# Designing a minibinder against ADP-ribose pyrophosphatase YjhB

The binder covers a tryptophan-rich patch of strands and loops, interspersed with histidines and charged residues, on YjhB, a NUDIX-family ADP-ribose pyrophosphatase from Geodermatophilaceae. All structures and binding outcomes here are computed predictions, and none comes from an experiment.

Target sequence: MLSSTDGWTACDQGHRHWGRAGAAGLLIHRDGPDGVELLLQHRAWWSHHGGTWGTPGGALHAGEAPADGALREVREELGLTAADVVLGAQSVDDHGGWAYTTVLARPVRRFEAVELRLDGESDGVAWVPLAGLSAVVLHPGLAASLDRLRPLLGDGAAPPPTAG

Starting binder, 87 residues: DLEKFKKELAKEFAKRLNERFRKVFKNREPMPWSLFSVNVFKKDGRLNVRVKPFVDVDDMSDEDFELYRKTAKEVYKEIKEELKKLQ

Structure prediction before any mutation:
């Protein structure tokens, strides 16, 4: 049965988004040999923007805080729990009437993508270097958010030009 | 040969997807919801499948999208299991 928040909604810009209460995802990142790496999943072809790489996440339940929703989705999709990560900053992509919250997190300890168990809604997961993101097709929301996210990811991110 | 086998397998998977979605959505318009491009390829010594639907899911109602995802997940699981048996 669909939850009361499962459904299309339109933002103030006229675009449709899945999740009437908004959506959230968990951007797990770590230091790698070539700089910051992001844990991304390959979205199933039947999904909105299927075939792209994006953060694990999904639609929020009614009244659900973005961090709780992001952790719930990561546990369901990858088997990681709150004990596996340290939560950090949040970045809100507010479209007006609908918002996507990226919750940053760092792993408590190193794990490789092959150790994760996928549960049905994606067909791959990988640590992708931030410097190598041009080599994959990104979810449009993630691609549009990179300038806001880079400063939050540490040394590999450029400072916002308008702050300077 | 291997190329012919992969092409025949891709046609079978596309037919299965088409028939399953046509049955589930038989009274819907437009019928591109039952159209898929399927490619069977070999990577790292294993057969893999890539599916690309012709429909934009943004055009579906909430209920149709959930039914679409459920149907897709079921058929894709069957296809993936069949590929494993062929390895």
């Amino acid at each position: 049965m669909l939850s009361s928040t499962d459904g299309w909604t339109a933002c103030d810009q006229g675009h449709r988004h899945w999740g009437r209460a908004g959506a959230a995802g968990l951007l797990i990142h770590r230091d790698g040999p070539d700089g910051v790496e992001l844990l991304l999943q390959h979205r199933a072809w039947w999904s909105h923007h299927g075939g792209t790489w994006g953060t694990p996440g999904g639609a929020l339940h009614a009244g659900e805080a973005p961090a709780d929703g992001a952790l719930r989705e990561v546990r369901e999709e990858l088997g990681l729990t709150a004990a596996d990560v340290v939560l950090g900053a949040q970045s809100v992509d507010d479209h007006g009437g609908w918002a996507y919250t990226t919750v940053l997190a760092r792993p408590v300890r190193r794990f490789e993508a092959v150790e994760l168990r996928l549960d049905g809604e994606s067909d791959g997961v990988a640590w992708v270097p931030l410097a190598g993101l041009s080599a994959v097709v990104l979810h449009p929301g993630l691609a549009a958010s990179l300038d806001r996210l880079r400063p939050l990811l540490g040394d590999g991110a450029a400072p916002p030009p308008t702050a300077g | 040969d291997l190329e012919k086998f992969k092409k025949e397998l891709a046609k079978e998977f596309a037919k299965r997807l088409n028939e399953r979605f046509r049955k589930v959505f038989k009274n819907r318009e437009p019928m591109p919801w039952s159209l898929f491009s399927v490619n069977v390829f070999k990577k790292d010594g294993r057969l893999n499948v890539r599916v690309k639907p012709f429909v934009d899911v943004d055009d579906m109602s909430d209920e149709d999208f959930e039914l679409y995802r459920k149907t897709a997940k079921e058929v894709y699981k069957e296809i993936k299991e069949e590929l494993k048996k062929l390895q």

The binder's first helix and two strands meet target W45. A binder loop reaches target W8, R16 and H48, and the second helix runs across target W8, W18, W46 and W45. Each variant makes substitutions in the template, the best binder so far.

## V to A at position 51, P to K at position 53

Binder V51 and P53, in the second strand, both rest against target W45. Predicted binding is far weaker, and no reliable pose emerges. Shrinking one nonpolar side chain and charging the other may spoil the tryptophan's pocket. The starting design remains the template.

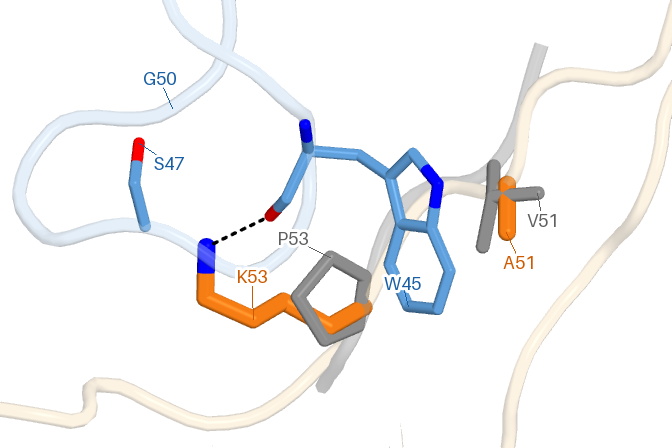
Substitutions at binder positions 51 and 53 near target W45, with old side chains gray, new ones orange and target residues blue. Each close-up shows one of several predicted models, with close polar atoms joined by dashes; a bond that most other predictions lack is treated as absent in the text.

## L to I at position 17, R to A at position 69

Binder L17, in the first helix, touches target W45, while R69, in the second, lies against target W46 and forms a salt bridge with E121. This variant scores far below the template and cannot be placed confidently. Losing the long side chain beside W46 is a plausible cause, but neither substitution is tested alone.

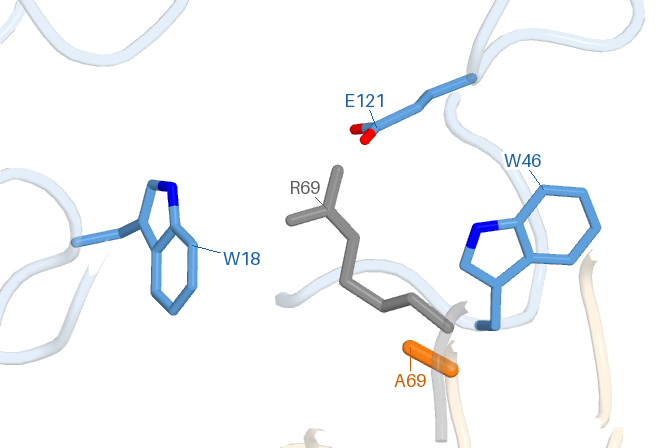
R to A at position 69, near target W18, W46 and E121.

## K to H at position 73

Binder K73, in the second helix, contacts target W46 and pairs with E121. With histidine, the design is predicted to bind worse. The W46 contact survives but the salt bridge goes, suggesting that the shorter, mostly neutral side chain gives up an attraction without replacing it.

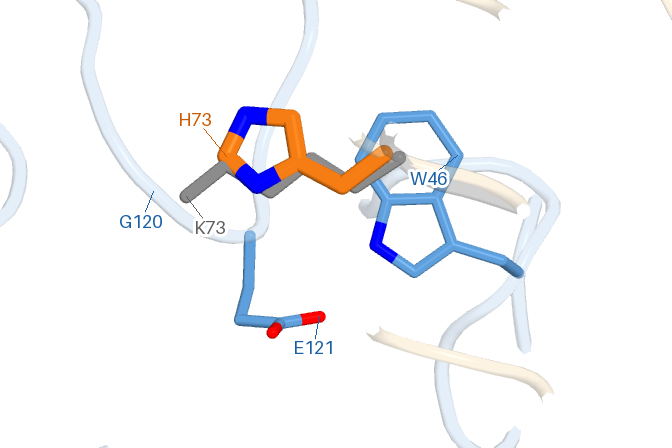
K to H at position 73, near target W46 and E121.

## K to R at position 73, I to M at position 79

Binder K73 meets target W46 and E121, whereas I79, further along the helix, has no lasting target contact. Predicted binding is stronger, and both substitutions enter the template. R73 keeps both interactions and also packs against E121, while binder R69 trades its own E121 salt bridge for contact with target W18. Arginine's broad, flat charged group may suit this site, though M79 could also contribute.

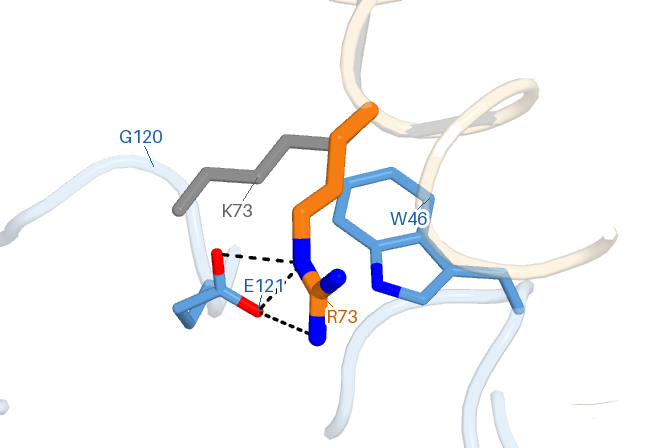
K to R at position 73, near target W46 and E121.

## M to L at position 60

Binder M60, in the loop, hydrogen-bonds through its backbone to target W8 and R16. The leucine variant underperforms in silico. L60 only grazes R16, and the contacts of nearby binder D58 and D62 rearrange. The side chain may therefore help shape the loop.

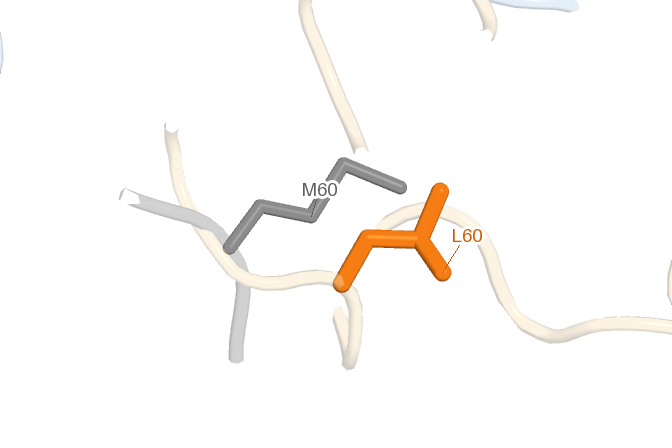
M to L at binder position 60.

## F to A at position 65, R to K at position 73

Binder F65, in the second helix, nestles among target W8, W18 and H48, and R73 contacts target W46 and E121. The pair is predicted to bind far more weakly, with no dependable pose. Since lysine merely restores the starting residue, removal of the aromatic ring is the likelier cause.

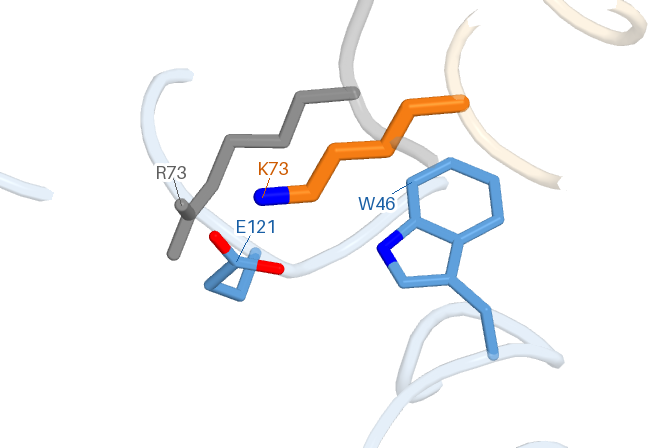
R to K at position 73, near target W46 and E121.

## D to S at position 62

Binder D62, early in the second helix, touches target G7, hydrogen-bonds to the W8 backbone and forms a salt bridge with R20. The serine variant is predicted to bind more tightly and becomes the template. S62 keeps the hydrogen bond and meets target W18, while binder F65 gains target S47. A small, neutral side chain probably fits beside the tryptophans well enough to outweigh the lost salt bridge.

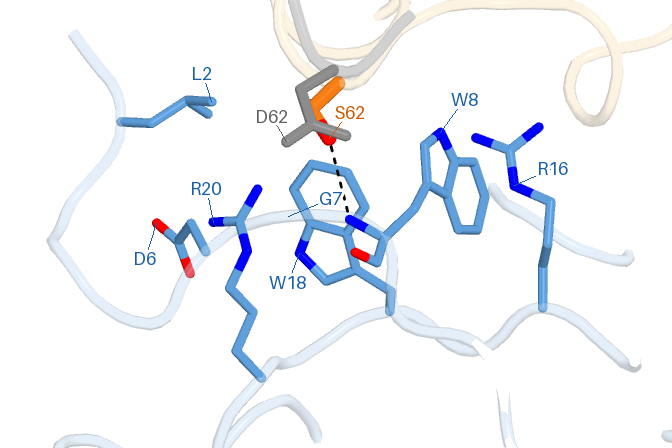
D to S at position 62, near target W8, W18 and R20.

## E to D at position 63, F to Q at position 65

Binder E63, in the second helix, only brushes target L2, whereas F65 contacts target W8, W18, S47 and H48. Predicted binding is much weaker, and the complex is uncertain. Polar glutamine is probably a poor replacement for a ring among aromatic neighbours, although D63 may share the blame.

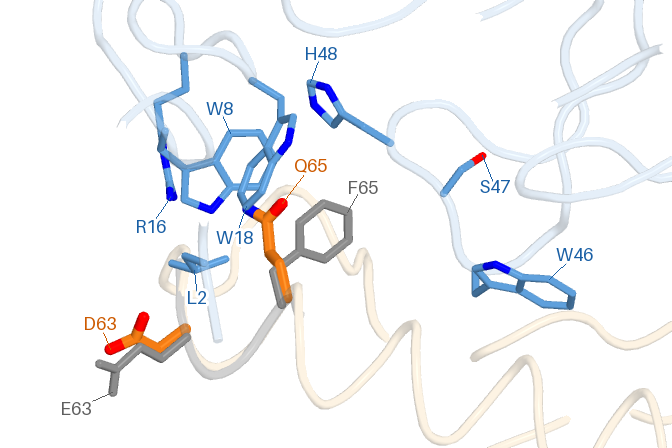
Substitutions at binder positions 63 and 65, overlaid on the template's pose near target L2, W8, W18 and H48.

## L to Q at position 17

Binder L17 is one of the nonpolar residues around target W45. With glutamine there, the design scores below the template. Q17 hardly reaches W45, though binder S62 picks up target G7. The likely cost is placing a polar amide in hydrophobic surroundings.

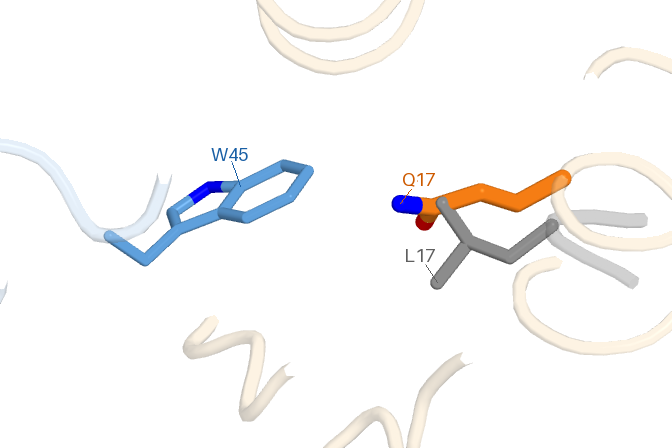
L to Q at position 17, near target W45.

## A to G at position 72

Binder A72, in the second helix, sits against target W45 and W46. Predicted binding is essentially unchanged, so the template keeps alanine. Glycine makes little contact with either ring, but binder F21 now meets W45 and binder S62 meets target G7, which may compensate.

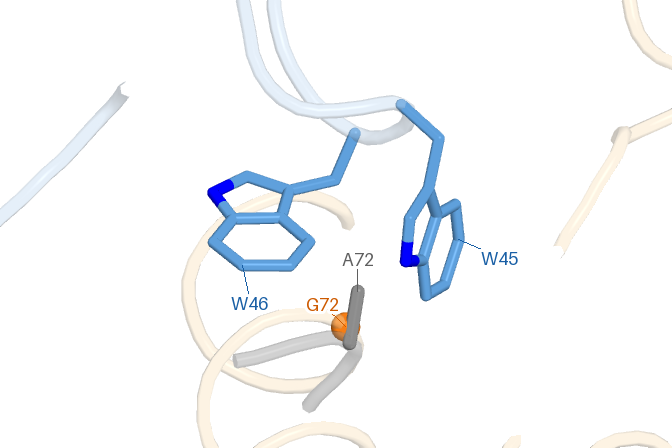
A to G at position 72, near target W45 and W46.

## F to Y at position 65, Y to R at position 68

Binder F65 occupies the site between target W8, W18, S47 and H48, and Y68, a helical turn away, leans on target W46. The variant is predicted to bind far worse and has no trustworthy pose. The added hydroxyl may crowd a snug site, arginine may replace ring packing poorly, or both.

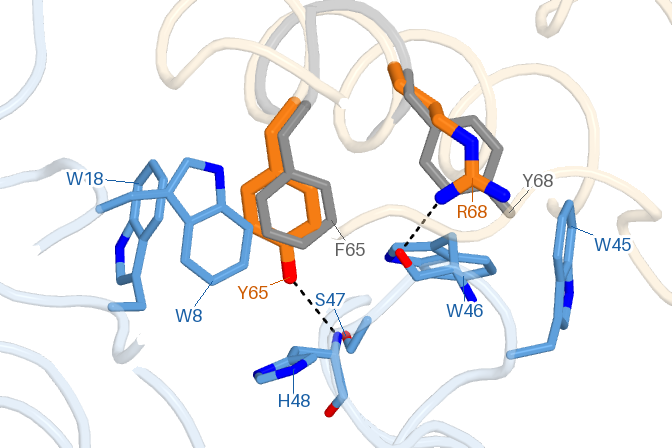
Substitutions at binder positions 65 and 68, near target W8, W18, W46 and H48.

## M to Y at position 60

Binder M60 engages target W8 and R16 through its backbone. Predicted binding is weaker with tyrosine. Those hydrogen bonds persist, and only the contact of binder F65 with target S47 disappears, so the contacts offer no clear explanation.

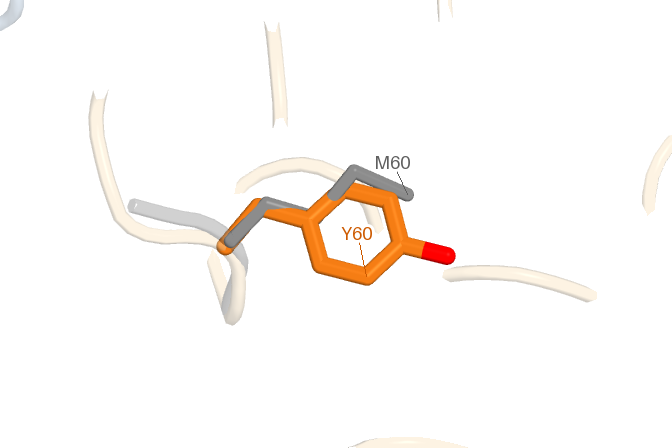
M to Y at binder position 60.

## E to Y at position 66, R to Y at position 73

Binder E66, in the second helix, touches target L2 and W18 and lies near the similarly charged D6. Binder R73 contacts target W46 and E121. The variant scores about level with the template and is not carried forward. Y66 meets target M1 and L2 and hydrogen-bonds to the M1 backbone, while Y73 lies against target W46 and G120. New packing and relief of repulsion may offset the lost salt bridge.

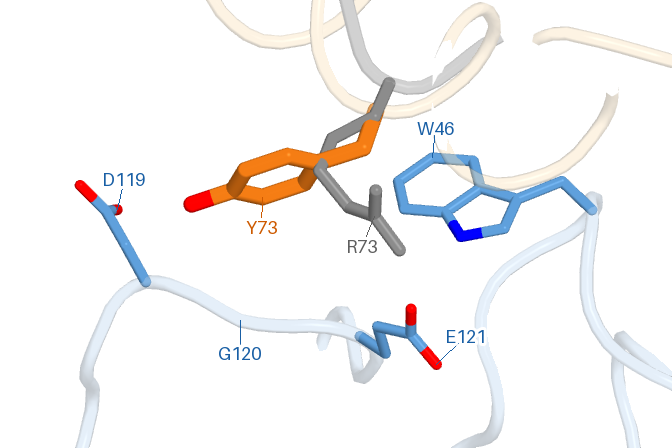
R to Y at position 73, near target W46, G120 and E121.

## P to L at position 32, R to Q at position 69

Binder P32, in a loop, makes no consistent target contact, while R69 lies across target W18 and W46. Predicted binding is about the same, and the template stands. L32 remains off the interface and Q69 retains W46, suggesting that packing matters more than charge at position 69.

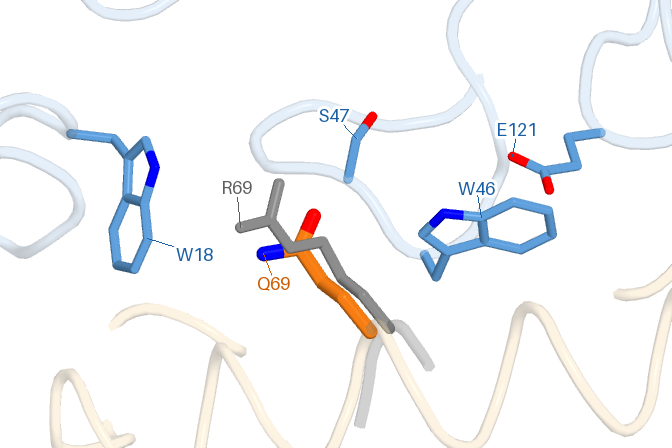
R to Q at position 69, near target W18 and W46.

## L to V at position 17

Binder L17 borders target W45. The valine variant is predicted to bind about equally well, and leucine stays. V17 has no stable target contact, and binder F65 loses target S47. Set beside the glutamine result, this suggests that nonpolar character matters more here than touching W45.

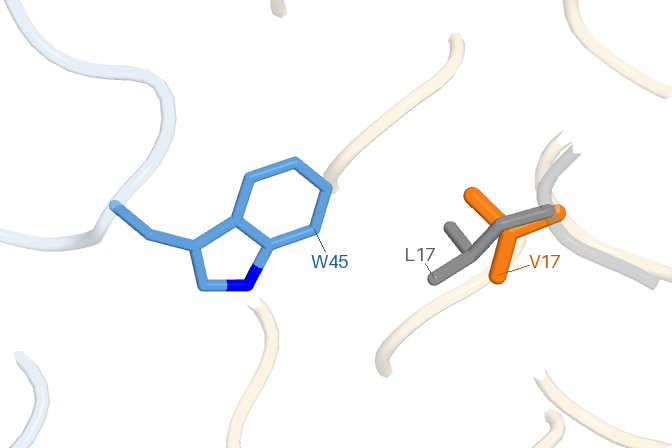
L to V at position 17, near target W45.

## F to H at position 36, S to I at position 62

Binder F36, in the first strand, presses on target W45, and S62 touches target W18 and hydrogen-bonds to the W8 backbone. The variant greatly underperforms in silico. H36 scarcely meets W45, and I62 contacts W8 without the hydrogen bond. The binder loop also loses the V57 contact with target H48 and the M60 bond to W8. A more polar ring at one site and extra bulk at the other could both contribute.

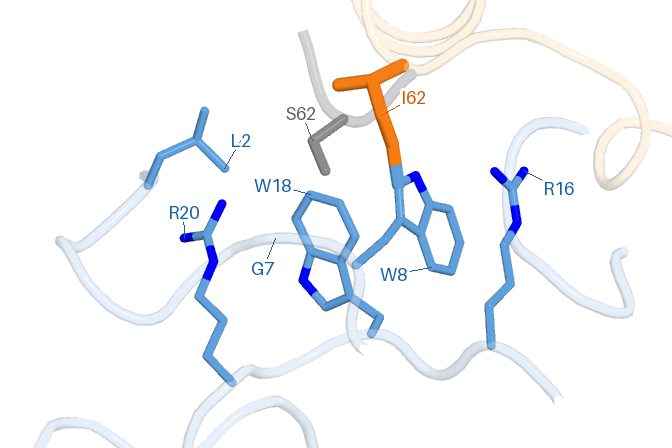
S to I at position 62, near target W8 and W18.

## D to E at position 58, E to K at position 66

Binder D58, in the loop, hydrogen-bonds to target H48 and, through its backbone, to R16. Binder E66 contacts target L2 and W18, close to the acidic D6. The pair is predicted to bind better and becomes the template. E58 keeps both bonds and adds packing against target W8, R16 and H48. K66 retains W18, and binder S62 gains target G7. Longer reach at 58 and removal of repulsion at 66 are both plausible reasons, and their effects cannot be separated.

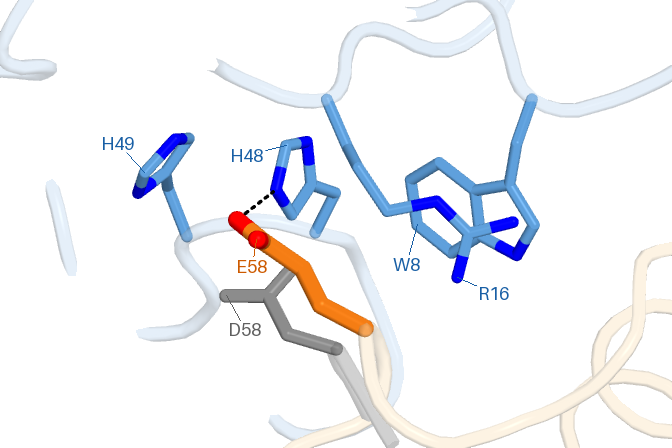
D to E at position 58, near target W8, R16 and H48.

## The resulting design and what the target wants

The best design carries E58, S62, K66, R73 and M79. It scores far above the starting binder, and its interface is modelled with confidence.

Final sequence: DLEKFKKELAKEFAKRLNERFRKVFKNREPMPWSLFSVNVFKKDGRLNVRVKPFVDVEDMSSEDFKLYRKTAREVYKEMKEELKKLQ

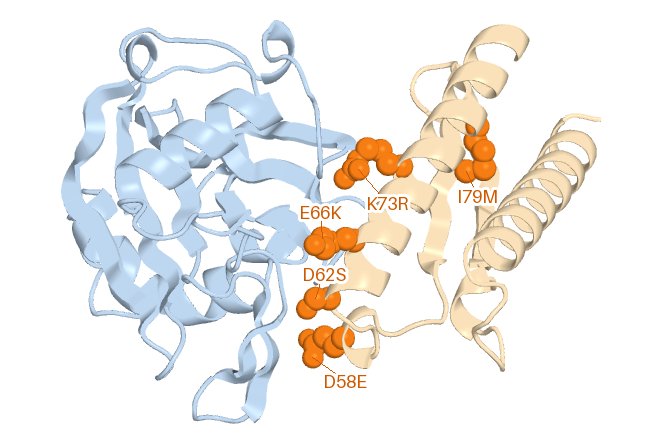
The final complex, with the target pale blue, the binder pale orange and the substituted side chains as orange spheres.

The predictions favor nonpolar and aromatic packing around two pairs of target tryptophans. Binder F65 sits against W8 and W18, while binder F36, V51, P53, Y68, A72 and Y76 surround W45 and W46. Every variant altering 36, 51, 53, 65 or 68 scores far lower, though each carries two substitutions. Binder position 17 accepts leucine or valine, 72 tolerates glycine, and 69 appears to need enough length to reach W46.

Around this core, the predictions favor a binder with methionine at 60, a small hydrogen-bonding residue at 62, and glutamate at 58 together with lysine at 66. Arginine at 73, introduced alongside M79, faces target E121. They argue against stripping or polarizing the tryptophan contacts, against glutamine at 17 or histidine at 73, and probably against bulk at 62 or negative charge near target D6.